Fitting a minibinder to RsmD

How can a small helical protein cover a surface that is partly oily and partly charged? Nonpolar groups gain from burial, while polar groups shed their water readily only when offered a partner. Our target, the 16S rRNA methyltransferase RsmD from Caldicellulosiruptor, mixes both kinds across helices, strands and loops. No experiment stands behind what follows; structures and binding outcomes alike are computed.

The target sequence is: MRVISGQNKGRRLKSANIQGLRPTSDRVKEALFNMLSPFLNEEVVVADFFAGTGNVGIEFLSRGVKEVVFVEKDERCVHLIKENLKDLGLSERAKVFKTDVLRFLRSKHCPIFDIIFLDPPYKSTYAAECIEEILKNNKISQNGLIVIESNLDFNFESAKLTILRQREYGDTKITIFSFGGRQF

Our 67-residue starting binder is: MSFLDELERAPRSERPRFDLALAFYRYVDREEADPKEVLEEIKRYVEKNNLDLYARVIEALEKEIAQ

Each step makes replacements in the binder and is compared with the parent, the best design so far.

We begin with p.Tyr25Phe, and with it installed the binder is predicted to be about equivalent. This second-helix ring stays against target Pro38 and Phe39 but loses Arg165. The hydroxyl seems to add little here, and we keep the parent.

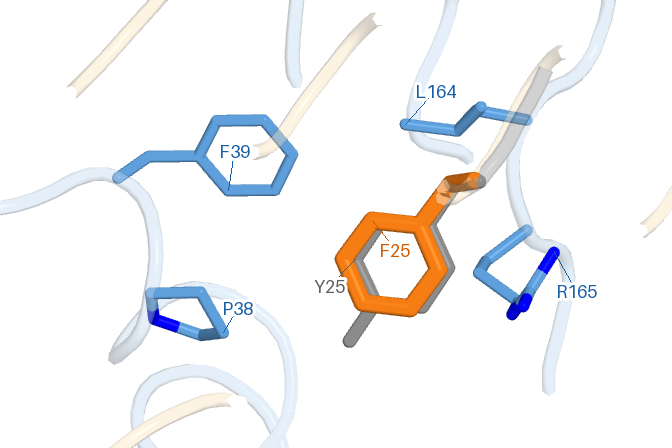
p.Tyr25Phe near target Pro38, Phe39, Leu164 and Arg165, with the old side chain gray, the new one orange and target residues blue. Dashes in these pictures mark polar contacts in a single prediction; some don't hold up in repeat predictions, and the text doesn't count them.

The sequence containing p.Arg26Gly/p.Gln67Met is predicted to bind far more loosely. Binder Arg26 hydrogen-bonds to target Asn143 and the backbone of Phe179 and Gln183, whereas glycine only grazes Arg182. At the binder's tip, Met67 settles against target Asn34. Glycine may weaken the second helix, but we cannot separate the two replacements.

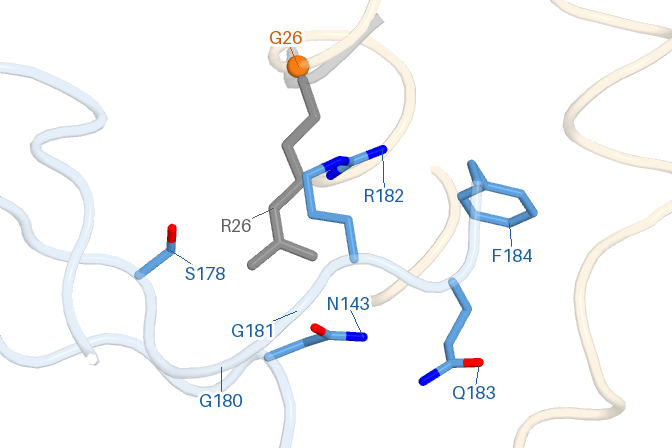
p.Arg26Gly with target Asn143, Ser178 and Gly180 through Phe184.

For p.Arg26Tyr, the prediction is that binding goes down. The ring meets target Thr162, Leu164, Arg182 and Phe184 and hydrogen-bonds to Ser178, replacing arginine's bonds. These new contacts do not explain the decline; perhaps a rigid ring suits this spot less than a flexible polar chain.

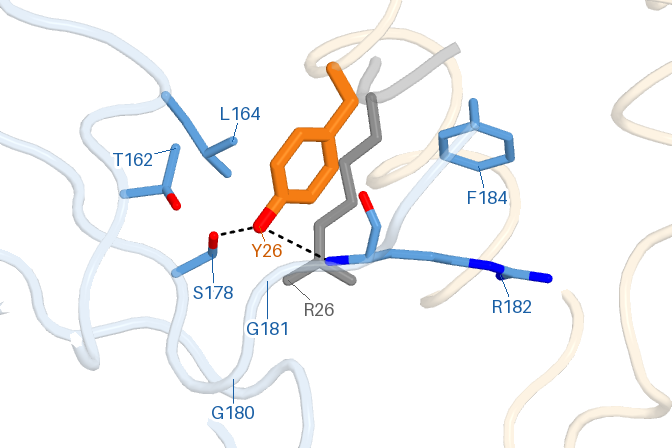
p.Arg26Tyr with target Thr162, Leu164, Ser178, Arg182 and Phe184.

Grafting p.Pro11Ile/p.Arg26Gln onto the parent improves its predicted grip, and both are carried forward. Binder position 11, in the first helix, has no lasting target contact either way. Gln26 only brushes target Leu164 and Ser178, so arginine's bonds appear dispensable. Binder Tyr25 gains a hydrogen bond to the target's Met35 backbone, though some contacts with Pro38 and Phe39 disappear. Neither replacement can take the credit alone.

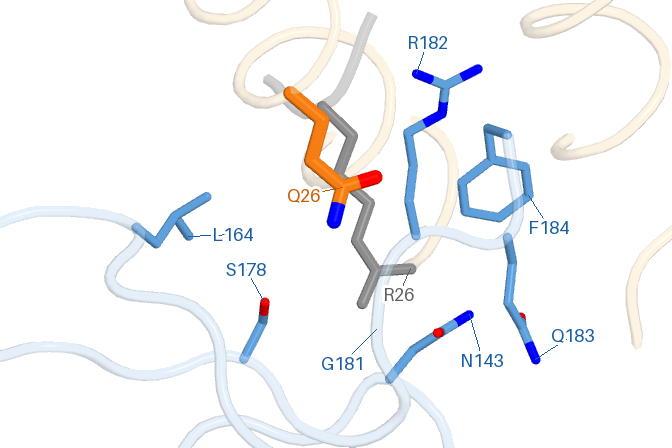
p.Arg26Gln with target Asn143, Leu164, Ser178 and Gly181 through Phe184.

If p.Phe18Lys/p.Ala60Gly is tested, it should come out far behind the parent. The complex can no longer be modelled reliably. In the parent, second-helix Phe18 nestles among target Phe39, Ile115, Gly144 and Leu145, while fourth-helix Ala60 lies against Ser37 and Pro38. Burying a charge in that oily pocket is a likely cost, though both changed together.

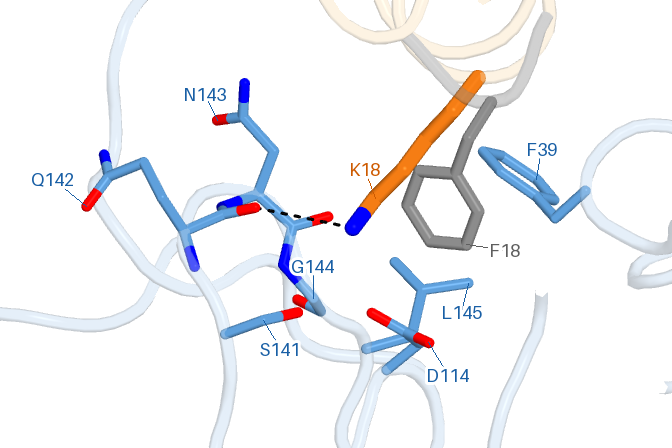
p.Phe18Lys with target Phe39, Asp114 and Ser141 through Leu145.

With p.Arg15Pro installed, we expect a far inferior binder. No dependable binding arrangement emerges. From the loop before the second helix, Arg15 makes a salt bridge with target Asp114 and hydrogen bonds to Ser141 and the Gln142 backbone. Proline can supply none of these and may also distort the loop.

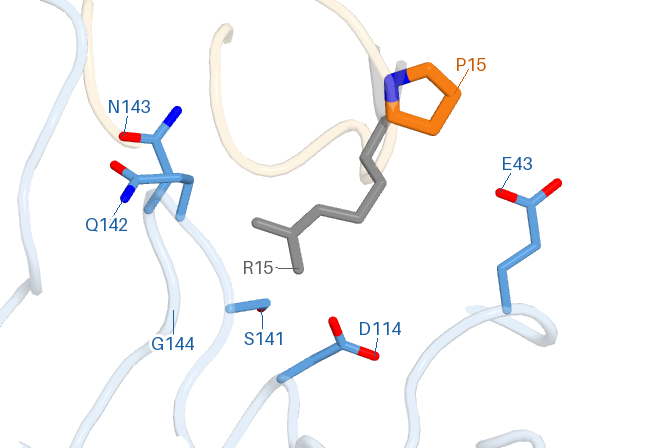
p.Arg15Pro with target Glu43, Asp114 and Ser141 through Gly144.

The sequence containing p.Ala21Gln/p.Tyr25Ile is also predicted to bind far more loosely. Its placement on the target is uncertain. The parent's Ala21 fits against target Pro38 and Phe39, and Tyr25, a turn along, reaches Met35, Phe39, Leu164 and Arg165. Glutamine may crowd the first spot, isoleucine may underfill the second, or both.

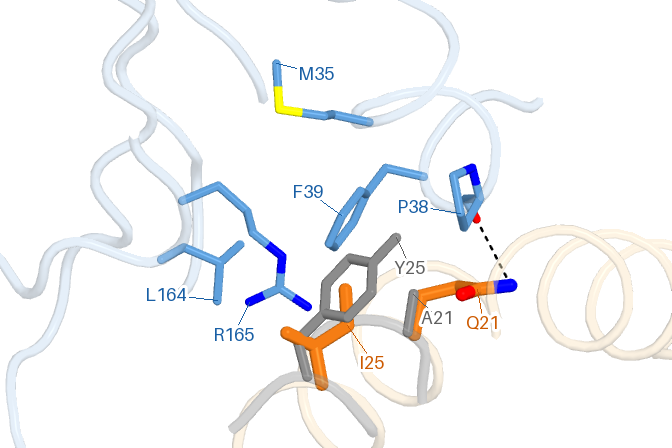
p.Ala21Gln/p.Tyr25Ile with target Met35, Pro38, Phe39, Leu164 and Arg165.

Our forecast for p.Arg17Ile/p.Leu22His is that binding falls sharply. Both sit in the second helix. Isoleucine forfeits Arg17's salt bridges to target Glu42 and Glu43. Histidine keeps contact with target Asn143 and hydrogen-bonds to Ser178, but leaves Leu164. Lost charge pairing and lost nonpolar contact could each contribute.

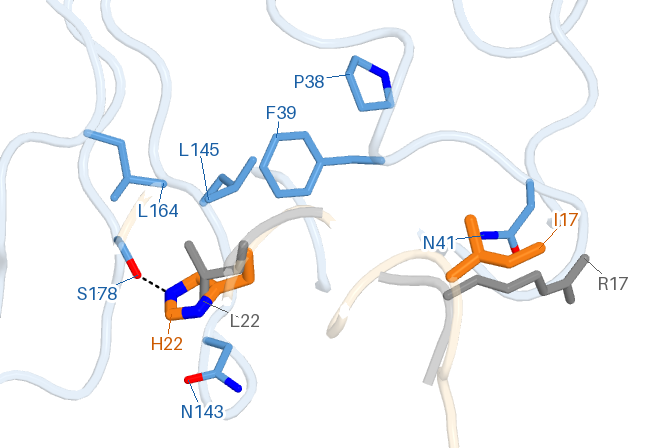
p.Arg17Ile/p.Leu22His with target Pro38, Phe39, Asn41, Asn143, Leu164 and Ser178.

Adding p.Ala60Gly by itself improves the computed grip, giving us a new parent. Glycine only skims target Asn34, Ser37 and Pro38. Meanwhile, binder Gln67 engages target Asn34 and the Ala31 backbone, and binder Gln26 bonds to the Arg182 backbone. Removing a methyl group may let the fourth helix settle differently. This also points to Lys18 as the trouble in the earlier pair.

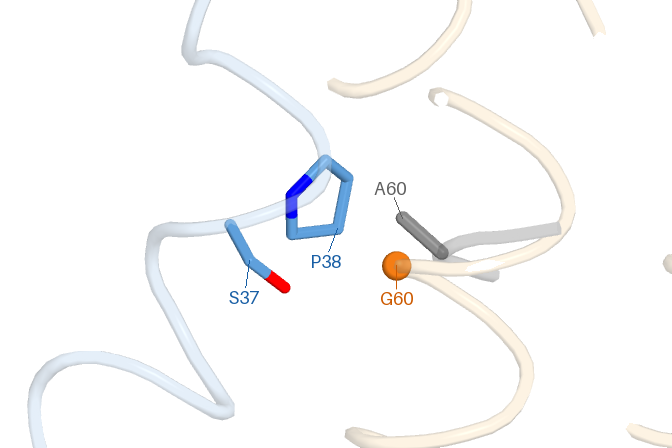
p.Ala60Gly with target Ser37 and Pro38.

Next door, p.Leu61Ile should come out behind the parent. Either isomer touches target Pro38, but binder Tyr25 and Gln26 lose their bonds to the target backbone, and binder Glu64 leaves target Met35. Branching closer to the main chain may shift how the helices sit.

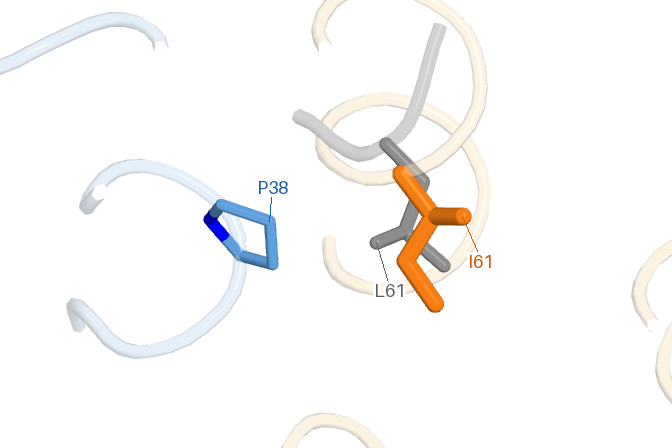
p.Leu61Ile with target Pro38.

With p.Lys48Glu installed, the binder is predicted to be roughly equivalent. Neither residue makes sustained contact with the target from this third-helix position, which may be why reversing the charge matters little. The parent stays.

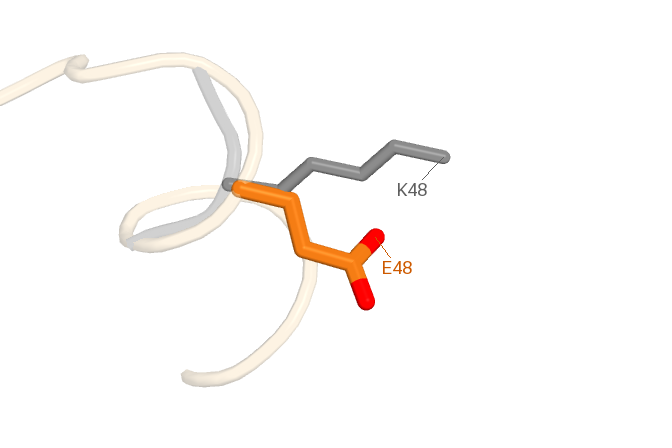
p.Lys48Glu, with no target residue near enough to be drawn.

The sequence containing p.Tyr25Phe/p.Ile42Thr is expected to bind more loosely. Phe25 keeps the ring's contacts and adds target Pro38, but cannot bond to the Met35 backbone. Binder Gln26 and Gln67 also lose bonds to the target backbone. Position 42, in the binder's third helix, stays clear of the target, so threonine might act through the fold.

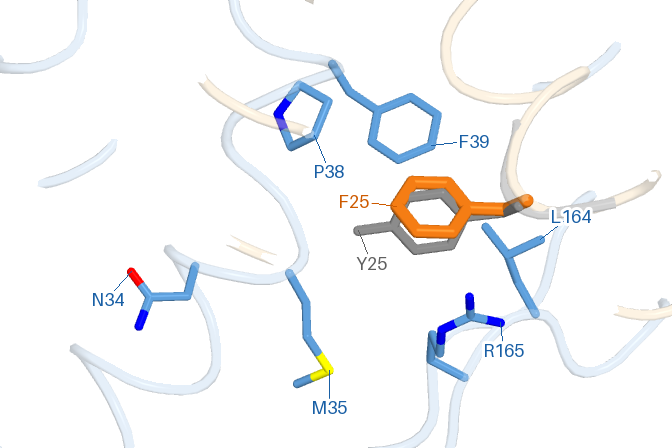
p.Tyr25Phe with target Asn34, Met35, Pro38, Phe39, Leu164 and Arg165.

For p.Asp19Asn/p.Tyr25Phe, predicted binding is essentially flat, and we retain the parent. Second-helix Asn19 stays against target Phe184 and adds a hydrogen bond to Asn143, while Phe25 loses target Met35 and Leu164. These could offset each other, but Phe25 alone was also neutral earlier, casting suspicion on Thr42 in the preceding step.

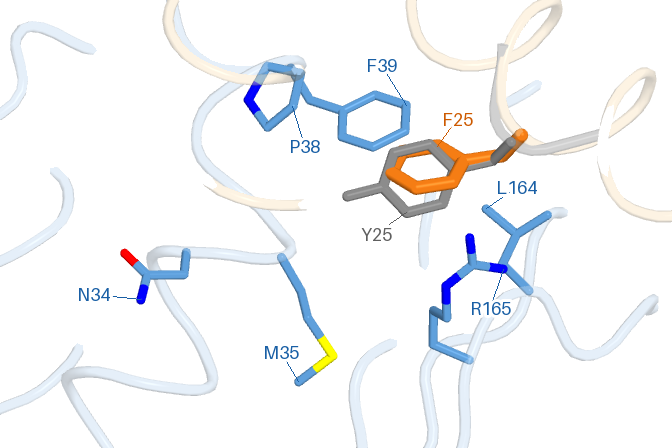
p.Tyr25Phe, made alongside p.Asp19Asn, with target Asn34, Met35, Pro38, Phe39, Leu164 and Arg165.

Grafting p.Arg9Glu/p.Ser13Thr onto the parent strengthens its modelled grip, and both are kept. First-helix Glu9 trades a hydrogen bond to the target's Phe184 backbone for a salt bridge with Arg182. In the following loop, Thr13 reaches target Phe184, which serine did not. Binder Asp19 and Gln26 also gain hydrogen bonds. Complementary charge and an extra methyl group both plausibly help, in unknown shares.

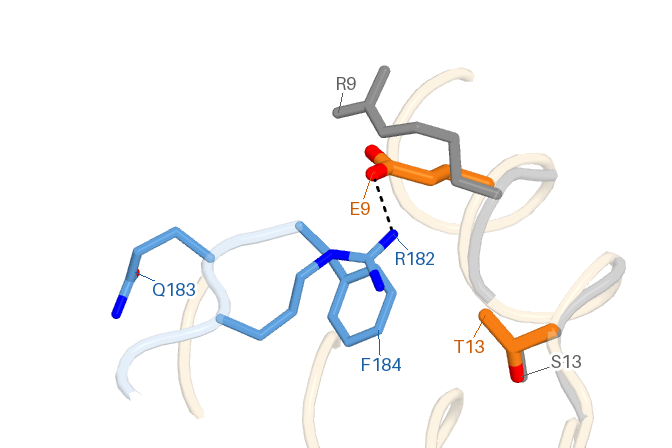
p.Arg9Glu/p.Ser13Thr with target Arg182, Gln183 and Phe184.

Tested against this parent, p.Arg15Glu should fall far behind. Glutamate holds none of arginine's contacts and is probably repelled by target Asp114. Binder Glu9, Thr13 and Arg17 lose contacts too. Taken with proline, this suggests that the arginine side chain itself anchors the loop.

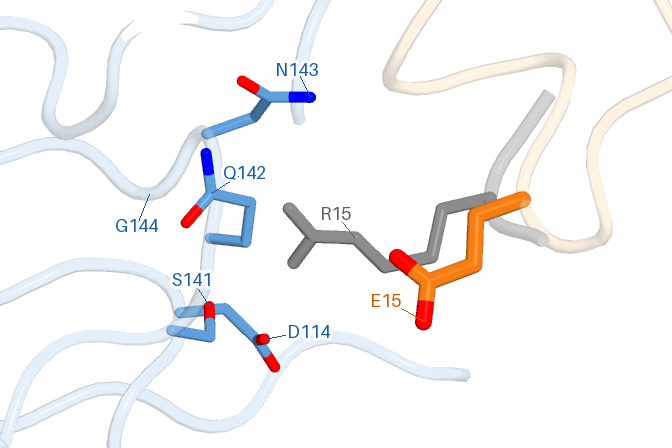
p.Arg15Glu with target Asp114 and Ser141 through Gly144.

The best design overall therefore carries p.Arg9Glu/p.Pro11Ile/p.Ser13Thr/p.Arg26Gln/p.Ala60Gly. It is predicted to bind far better than the start, with a confidently modelled interface.

Its sequence is: MSFLDELEEAIRTERPRFDLALAFYQYVDREEADPKEVLEEIKRYVEKNNLDLYARVIEGLEKEIAQ

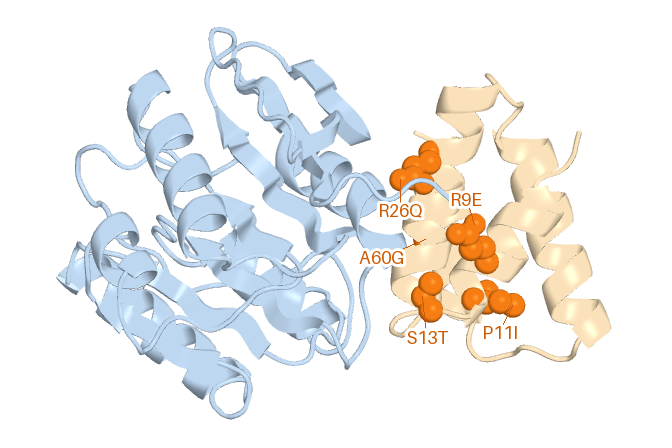
The final complex, target pale blue and binder pale orange, with side chains that differ from the start as orange spheres.

So what does this target want? The predictions favor arginine at binder position 15, facing target Asp114, and phenylalanine at 18, filling the pocket by target Phe39 and Leu145. On evidence from paired replacements, they favor keeping binder Arg17 for the target's Glu42 and Glu43, small Ala21, nonpolar Leu22 and an aromatic ring at 25, whose hydroxyl seems optional.

Near the target's Pro38, they favor binder Gly60 and Leu61. Around its Arg182 and Phe184, they favor binder Glu9, Thr13 and Gln26, each gained as part of a pair, Gln26 alongside Ile11. The models argue against proline or an acid at binder position 15, a charge at 18, tyrosine and perhaps glycine at 26, and isoleucine at 61.